Engineering an antibody Fv against gas vesicle protein F

The target was gas vesicle protein F (gvpF): MSDNLYTYGVIEQEDIELEIDGVAGAERVYTVDYRTLSAVVSDIDTTDPERTDEDVQVHNTVLQHVLEYDGGRTVVPMSFGMAFKNGRTLKGVMRGARRALRSALNDIEGTVELGVKIITSSEGGVSHDAIRADIGDRLSELSINETENDLFSDRLVVNKSYLVARDRRDDFDAAIDTIEEEYGDELTVQYTGPWAPYNFVDIHIGADQQRGR

The starting Fv had heavy (H:) and light (L:) chains, each numbered sequentially: VH: EVQLVESGGGLVKPGGSLRLSCAASGFTFSSYAMSWVRQTPEKRLEWVATISSGGSYTYFPDSVQGRFTISRDNAKNSLYLQMNSLRAEDTAVYYCARQKYYDFWSGYRAFDIWGQGTTVTVSS VL: DIVMTQTPLSLSVTPGQPASISCKSSQSLYHSDGETYLNWYLQKPGQSPQLLIYYVSNRFSGVPDRFSGSGSGTDFTLKISRVEAEDVGVYYCMQGIHLPYTFGGGTKVEIK

In silico complex, binder last:
């Protein structure tokens, strides 16, 4: 029987226990406290979990659930695969990263990340710049920050991540719905989230702390 | 049998221009985003330019923005890099690179096929 | 720009022994689409770079299974379980999450 802990993210200290699916077949997600912080974890039989598409989805689903559970909270997400030998090792990593975790929690307080990708029904053309400008203006007004991602296909006209305050989320959802109605079959929108703000935190927690695994 | 073959490198003075070409064969060229990546004399790899599969979107780092232009002719299976206002720091081996397709949403973020490179030397 | 830091700068390995190369990014390479955009390339002496591992742990076609990638977030590792003479060269990591795409400084692997 191992004491290994798989870590999903860090929140303000709070006791949480959820009977939901976790990485590597875990059936319970709970918190381990370190001072004013809590790590969101599940039990795991290894410190080197296999990265499968299924478990990456489970990892993101757990973070999404914690983000929204019981009125929601601020979540600093950890990357997939952060597993520790025991609670003492995990707490040691949290101790070493305490200031960075605190700063990240402050920077993203009360926010979520939303992803927007938009595909046109036709390749290129003069209207793509106008569509990008129109949609960009409408969504940027509703967000705190955004990150533009690459456009590799001539049909992909928007590929952005948005940092959105929770109290503006309904407005953002409505803007997406309005865009879909106005453009009809000319566009296909992939709208994802809410996510813990992966693309808006600057935290370097990982391999150095995992060397003791 | 997938091949990328660069040409057009040479010696040029600062402020000069060169046009690099890349001939593609063995795959459906128009289905892939394409890039130029250069390797400096210090052996550092630097991304230089990307062009979308149909040619509508181009991207450059700040170091070459406004001086370099990337283009493609899908009918001729050819990729081009026009380099203007060349500087000593542009001296490098220039590679044509195909961006790997993984899937529609997350593909094109790695370079799976590289040419043999063409050398550009910018010197007085 | 995302800074990619590789360690060690060089590695001298007895044939048949394992090797491990570290790559650390200045920002998370995990995207909200569920993928992590960290790639590994090998440049053998006198050759152009070749893709080894894409998106952390996926071996590119034809890459032997003695190569494996792992890691998450900002910290990544390339392992060679048993180094062979043909594995000599410079190994580069690269992030593909945000423009400008950036490479690590390289790790030279040599045989003792």
């Amino acid at each position: 029987m191992s004491d290994n802990l798989y870590t999903y993210g860090v929140i303000e200290q709070e006791d949480i226990e959820l009977e939901i699916d976790g990485v590597a077949g875990a059936e319970r997600v709970y918190t381990v406290d370190y001072r004013t912080l809590s790590a969101v974890v599940s039990d795991i039989d290894t410190t080197d979990p296999e990265r499968t598409d299924e478990d990456v989805q489970v990892h993101n689903t757990v973070l999404q659930h914690v983000l929204e559970y019981d009125g929601g909270r601020t979540v600093v997400p950890m990357s997939f695969g952060m597993a520790f030998k025991n609670g003492r090792t995990l707490k040691g990593v949290m101790r070493g990263a305490r200031r960075a975790l605190r700063s990240a929690l402050n920077d993203i307080e009360g926010t979520v990340e939303l992803g927007v990708k938009i595909i046109t029904s036709s390749e290129g053309g003069v209207s793509h710049d106008a569509i990008r400008a129109d949609i960009g203006d409408r969504l940027s007004e509703l967000s705190i920050n955004e990150t533009e991602n690459d456009l590799f296909s001539d049909r992909l006209v928007v590929n952005k991540s948005y940092l959105v305050a929770r109290d503006r989320r309904d407005d953002f959802d409505a803007a997406i719905d309005t865009i879909e109605e106005e453009y009809g079959d000319e566009l296909t929108v992939q709208y994802t989230g809410p996510w813990a703000p992966y693309n808006f935190v600057d935290i370097h927690i990982g391999a150095d702390q995992q060397r003791g695994r | 049998e997938v091949q990328l073959v660069e040409s057009g490198g040479g010696l040029v003075k600062p402020g000069g221009s060169l046009r690099l070409s890349c001939a593609a064969s063995g795959f459906t060229f128009s289905s892939y985003a394409m890039s130029w990546v250069r390797q400096t004399p210090e052996k550092r790899l630097e991304w230089v330019a990307t062009i979308s599969s149909g040619g509508s979107y181009t991207y450059f780092p700040d170091s070459v923005q406004g001086r370099f232009t990337i283009s493609r002719d899908n009918a001729k299976n050819s990729l081009y890099l026009q380099m203007n206002s060349l500087r000593a720091e542009d001296t490098a081996v220039y590679y044509c690179a195909r961006q790997k397709y993984y899937d529609f949403w997350s593909g094109y973020r790695a370079f799976d096929i590289w040419g043999q490179g063409t050398t550009v030397t910018v010197s007085s | 720009d995302i800074v990619m830091t590789q360690t060690p700068l060089s590695l001298s390995v007895t044939p048949g022994q394992p090797a491990s190369i570290s790559c650390k990014s200045s920002q998370s390479l995990y995207h909200s689409d569920g993928e992590t955009y960290l790639n590994w390339y090998l440049q053998k002496p006198g050759q152009s770079p070749q893709l080894l591992i894409y998106y952390v742990s996926n071996r590119f076609s034809g890459v032997p299974d003695r190569f494996s990638g792992s890691g998450s977030g900002t910290d990544f590792t390339l392992k060679i379980s048993r180094v062979e003479a043909e594995d000599v060269g410079v190994y580069y990591c690269m992030q593909g999450i945000h423009l400008p795409y950036t490479f690590g400084g390289g790790t030279k692997v040599e045989i003792k």

All structures and outcomes below are model predictions, untested by experiment.

The first variant changed S to R at position L:28, N to K at L:58 and L to R at L:99. By the model, it was as unlikely to bind as the starting Fv, but it became the incumbent, the design on which further mutations were made. Neither antibody could be placed reliably on the target, so there were no contacts to compare.

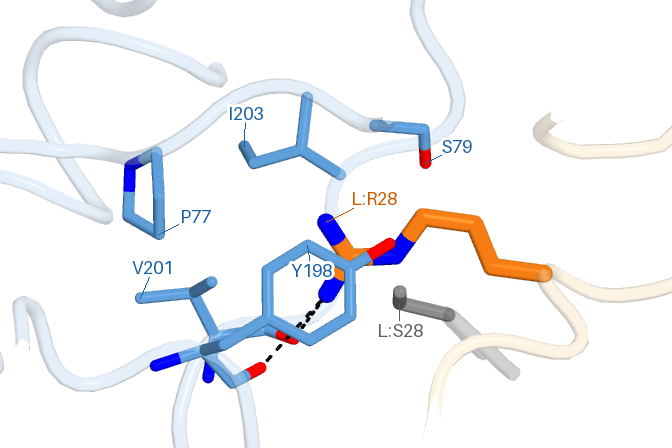
S to R at L:28 is shown with the old side chain gray, the new one orange, and target residues, including S79, Y198 and V201, blue. In every panel, a dashed line is a polar contact in that particular model; the text counts only contacts that most of the models share.

The second variant changed D to Y at position L:33. It was predicted to bind far more tightly and became the incumbent. A defined complex emerged, in which L:Y33 lay against target N60 and W195 (target residues carry no prefix) and hydrogen-bonded to N60 through its backbone. An aromatic ring probably suited the tryptophan surface better than a small carboxylate, which is costly to withdraw from water.

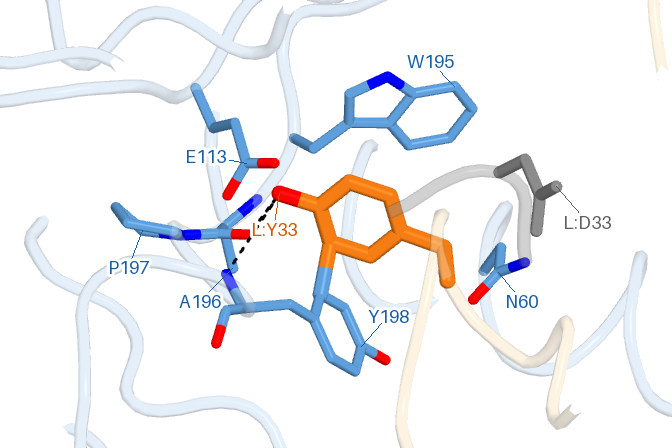
D to Y at L:33 is shown near N60 and W195, with the old binder laid onto the new pose.

The third variant changed K to T at position H:100, S to N at L:32 and T to N at L:36. It was less likely to bind, by the model, and was dropped. Beforehand, H:K100 had no consistent partner, L:S32 grazed N199 and L:T36 grazed R51. Afterward, the antibody's placement was uncertain, a loss that such marginal contacts did not explain.

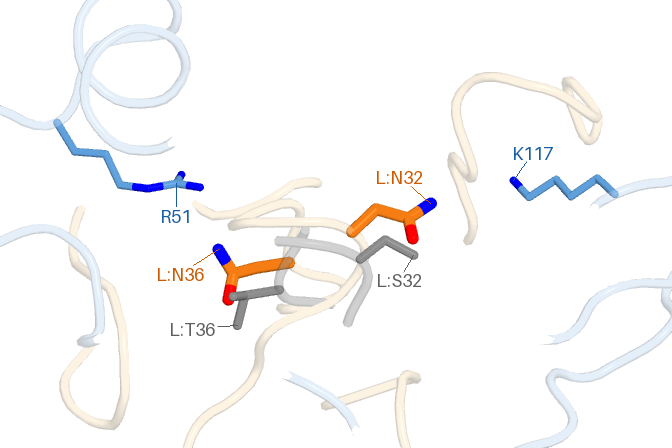
S to N at L:32 and T to N at L:36 are shown with R51 and K117.

The fourth variant changed R to K at position L:28, Y to T at L:30, Y to F at L:33, G to F at L:34 and E to Q at L:35. It was predicted to bind far more weakly and was discarded. In the incumbent's CDR-L1 loop, L:R28 had hydrogen-bonded to the V201 backbone, L:Y30 had rested on S79 and Y198, and L:Y33 on N60 and W195. The L:G34 backbone had bonded to R51, which L:E35 brushed. No reliable pose survived. Losing the ring at L:30 or the flexible glycine could have unsettled the loop, but no mutation was isolated.

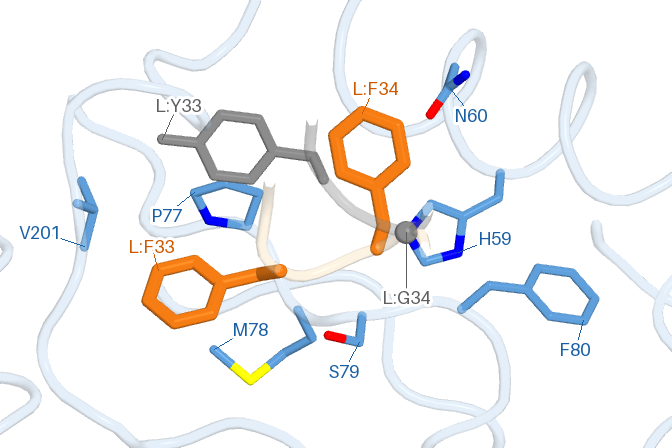
Y to F at L:33 and G to F at L:34 are shown near N60, S79 and F80, with the old binder laid onto the new pose.

The fifth variant combined S to K at position H:31 and G to D at H:107 with the earlier K to T at H:100, S to N at L:32 and T to N at L:36. The set was predicted to stabilize the complex, and all five were kept. In CDR-H3, H:D107 packed against F152, where glycine had made no lasting contact, and elsewhere H:Y57 gained packing and a hydrogen bond with R132. The new asparagines only skimmed the target, while H:K31 and H:T100 had no regular partner. Since the three repeated mutations had been unfavorable by themselves, the difference lay with H:31, H:107 or both, possibly through fuller coverage of F152.

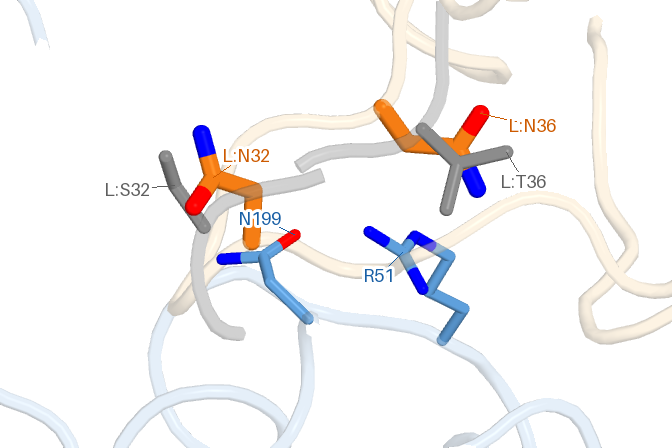
S to N at L:32 and T to N at L:36 are shown with R51 and N199.

The sixth variant changed Q to H at position H:99, G to N at L:34 and N to D at L:36. Predicted binding was about the same, and the incumbent stayed. H:H99 met F152 as the glutamine had. L:N34 formed hydrogen bonds with R51, V56 and N60, which glycine had only brushed, and L:D36 turned a faint contact with R51 into a salt bridge. However, H:W105 lost its backbone bond to K117 and L:V56 lost its packing on R51, perhaps cancelling the gains.

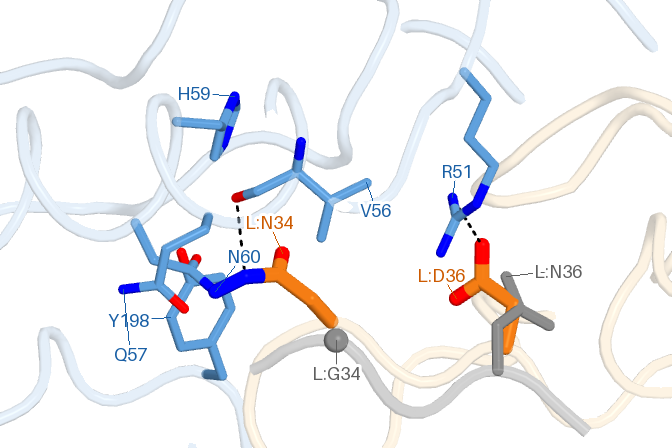
G to N at L:34 and N to D at L:36 are shown with R51, V56 and N60.

The seventh variant changed Q to H at position H:99, Y to H at H:108 and F to A at L:60. By the model, it was more likely to bind, and it became the incumbent. H:H99 preserved the contact with F152, and H:H108 reached that ring, as the tyrosine had not, although H:D107 lost it. Position L:60, in CDR-L2, engaged nothing before or after, while L:H31 gained a hydrogen bond to N149. The smaller ring at H:108 may have fitted better beside F152, but its share of the benefit could not be separated.

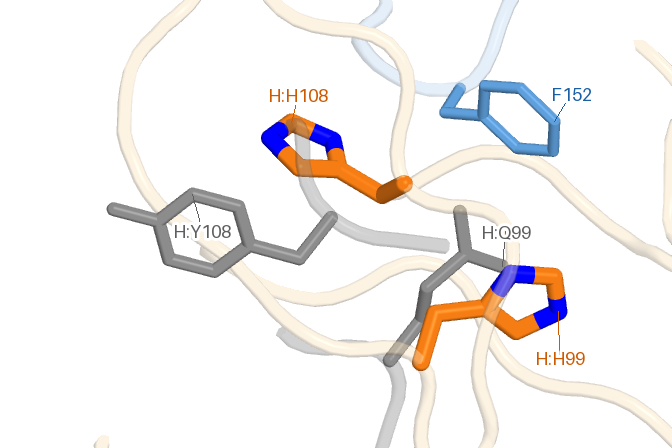
Q to H at H:99 and Y to H at H:108 are shown with F152.

The eighth variant changed S to H at position H:53 and W to A at H:105. It left the predicted stability essentially unchanged and was not kept. In CDR-H2, H:H53 retained the backbone bond with F152 and exchanged a bond to D154 for packing and a bond with S153. H:A105 gave up the tryptophan's broad contact with K117, I119, T188 and Q190, merely grazing K117. Closer CDR-H2 packing may have compensated, or the tryptophan may have contributed little.

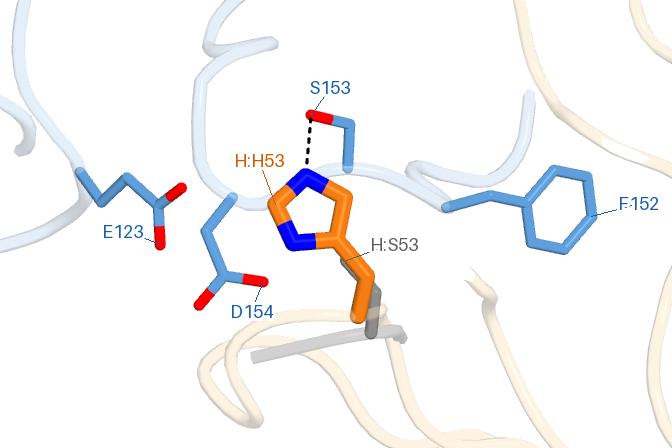
S to H at H:53 is shown with F152, S153 and D154.

The ninth variant changed N to S at position L:32 and N to D at L:36. It was predicted to bind about as tightly as the incumbent, which remained. In place of glancing contacts, L:S32 lay against Y198 and hydrogen-bonded to N199, and L:D36 paired with the positive charge of R51. Meanwhile, L:Y33 lost its bond to N60 and its packing on W195, suggesting that the loop had traded one set of interactions for another.

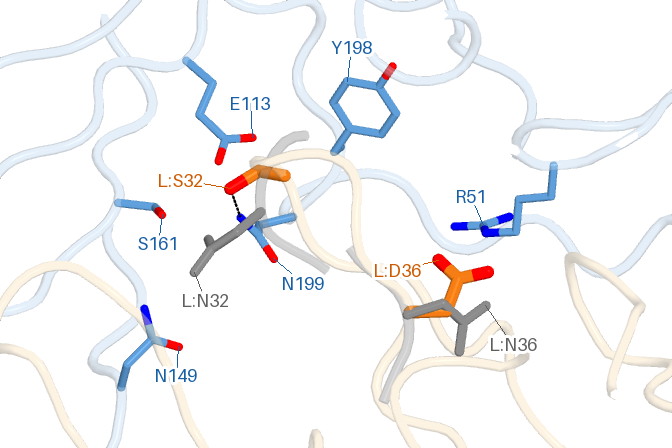
N to S at L:32 and N to D at L:36 are shown with R51, Y198 and N199.

The tenth variant changed I to V at position H:113 and I to T at L:97. The model found it about equally likely to bind, and it was set aside. Although these positions belonged to CDR-H3 and CDR-L3, neither held a persistent target contact with either side chain.

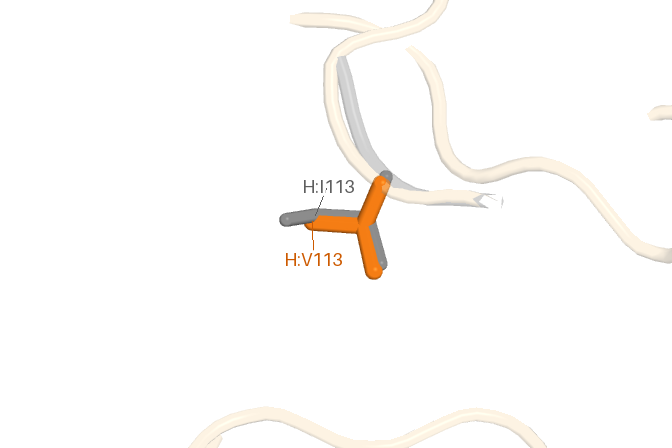
I to V at H:113 is shown, with no target residue close enough to draw.

The eleventh variant changed N to S at position L:32 and G to N at L:34. Predicted binding hardly moved, so the incumbent stood. L:S32 only grazed Y198 this time, and L:N34 hydrogen-bonded to N60 in place of the glycine's backbone bond to R51, apparently an even exchange.

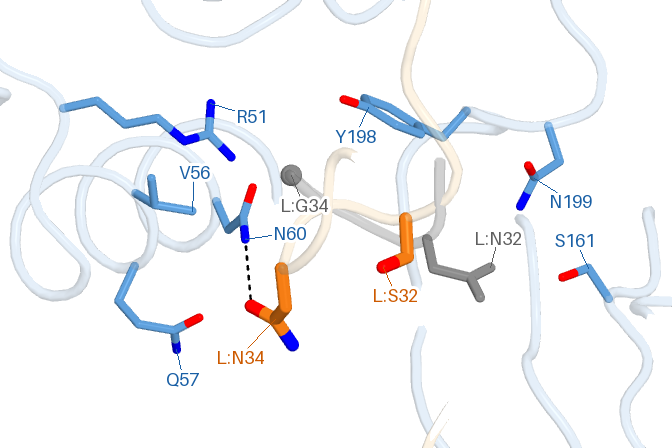
N to S at L:32 and G to N at L:34 are shown with R51, N60 and Y198.

The twelfth variant changed S to H at position H:35, S to K at H:106 and N to D at L:36. It was predicted to bind more tightly and became the incumbent. Where the serines had lacked partners, H:H35 lightly touched F152 and H:K106 just reached the acidic D53. L:D36 again formed its salt bridge with R51. In CDR-H3, H:F104 took over the backbone bond to K117 from H:W105 and gained packing on L156, while H:D107 returned to F152. The salt bridge had appeared twice without a net benefit, so the heavy-chain mutations or the combination probably mattered.

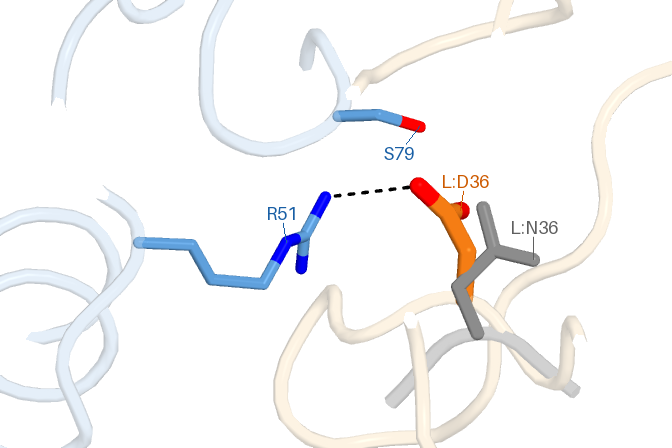
N to D at L:36 is shown with R51 and S79.

The thirteenth variant changed Y to I at position H:57, Y to I at H:59 and D to F at H:107. These mutations were predicted to destabilize the complex greatly and were rejected. H:Y57 had lain across L151, S153 and D154 and hydrogen-bonded to the L156 backbone. H:Y59 had rested on D150 and bonded to the L151 backbone, and H:D107 had contacted F152. The variant had no dependable pose. Isoleucine lacks both the flat ring and the hydroxyl of tyrosine, a plausible cause, though a bulky phenylalanine at H:107 might also have crowded F152.

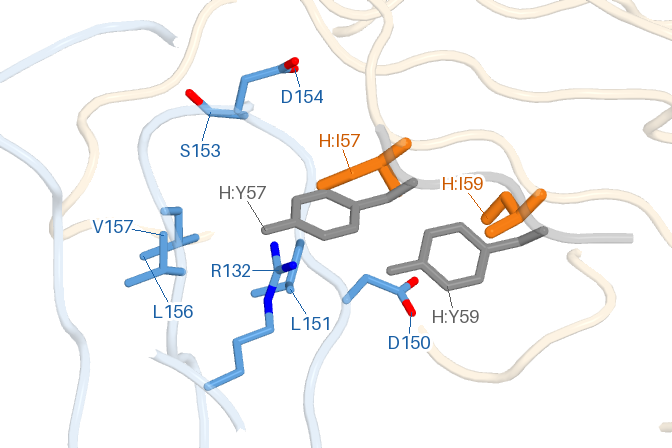
Y to I at H:57 and at H:59 is shown with D150, L151, S153, D154 and L156.

The fourteenth variant repeated I to V at position H:113 and I to T at L:97 on the newer incumbent. Predicted binding was again about the same, and neither mutation was kept. Both positions still lacked a lasting contact with the target.

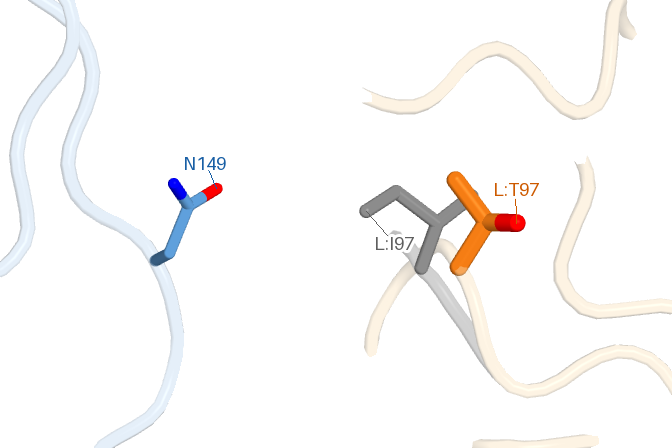
I to T at L:97 is shown with N149.

The best design overall was the twelfth variant, far more likely to bind than the starting Fv, by the model: VH: EVQLVESGGGLVKPGGSLRLSCAASGFTFSKYAMHWVRQTPEKRLEWVATISSGGSYTYFPDSVQGRFTISRDNAKNSLYLQMNSLRAEDTAVYYCARHTYYDFWKDHRAFDIWGQGTTVTVSS VL: DIVMTQTPLSLSVTPGQPASISCKSSQRLYHNYGEDYLNWYLQKPGQSPQLLIYYVSKRASGVPDRFSGSGSGTDFTLKISRVEAEDVGVYYCMQGIHRPYTFGGGTKVEIK

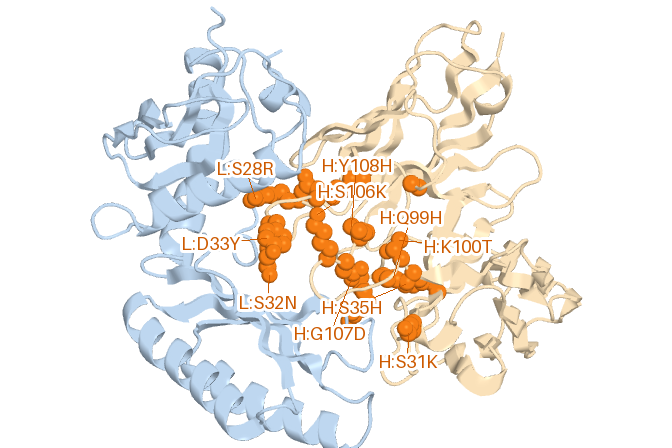
The whole final complex is shown with the target pale blue, the binder pale orange and side chains that differ from the start as orange spheres.

The predictions favored a binder that enclosed the target loop from D150 to L156. F152 was surrounded by small residues at H:33, H:50 and H:52 together with H:H99, H:D107 and H:R109. The serines and glycines from H:52 to H:56 supplied hydrogen bonds to D154. Tyrosines at H:57 and H:59 combined packing with bonds to the target backbone, aromatic rings at H:102 and H:104 covered S153 and L156, and the positive L:R99 paired with D150.

On the light chain, the predictions most clearly favored tyrosine over aspartate at L:33, against W195, the only mutation tested alone. The best design also placed an aromatic ring at L:30 against Y198, a small polar residue at L:32 beside N199, an acid at L:36 opposite R51 and a base at L:58 opposite D53. The model disfavored the combinations that removed interface tyrosines while putting phenylalanine at L:34 or H:107, and extra polar contacts brought no predicted gain in several variants that surrendered contacts elsewhere.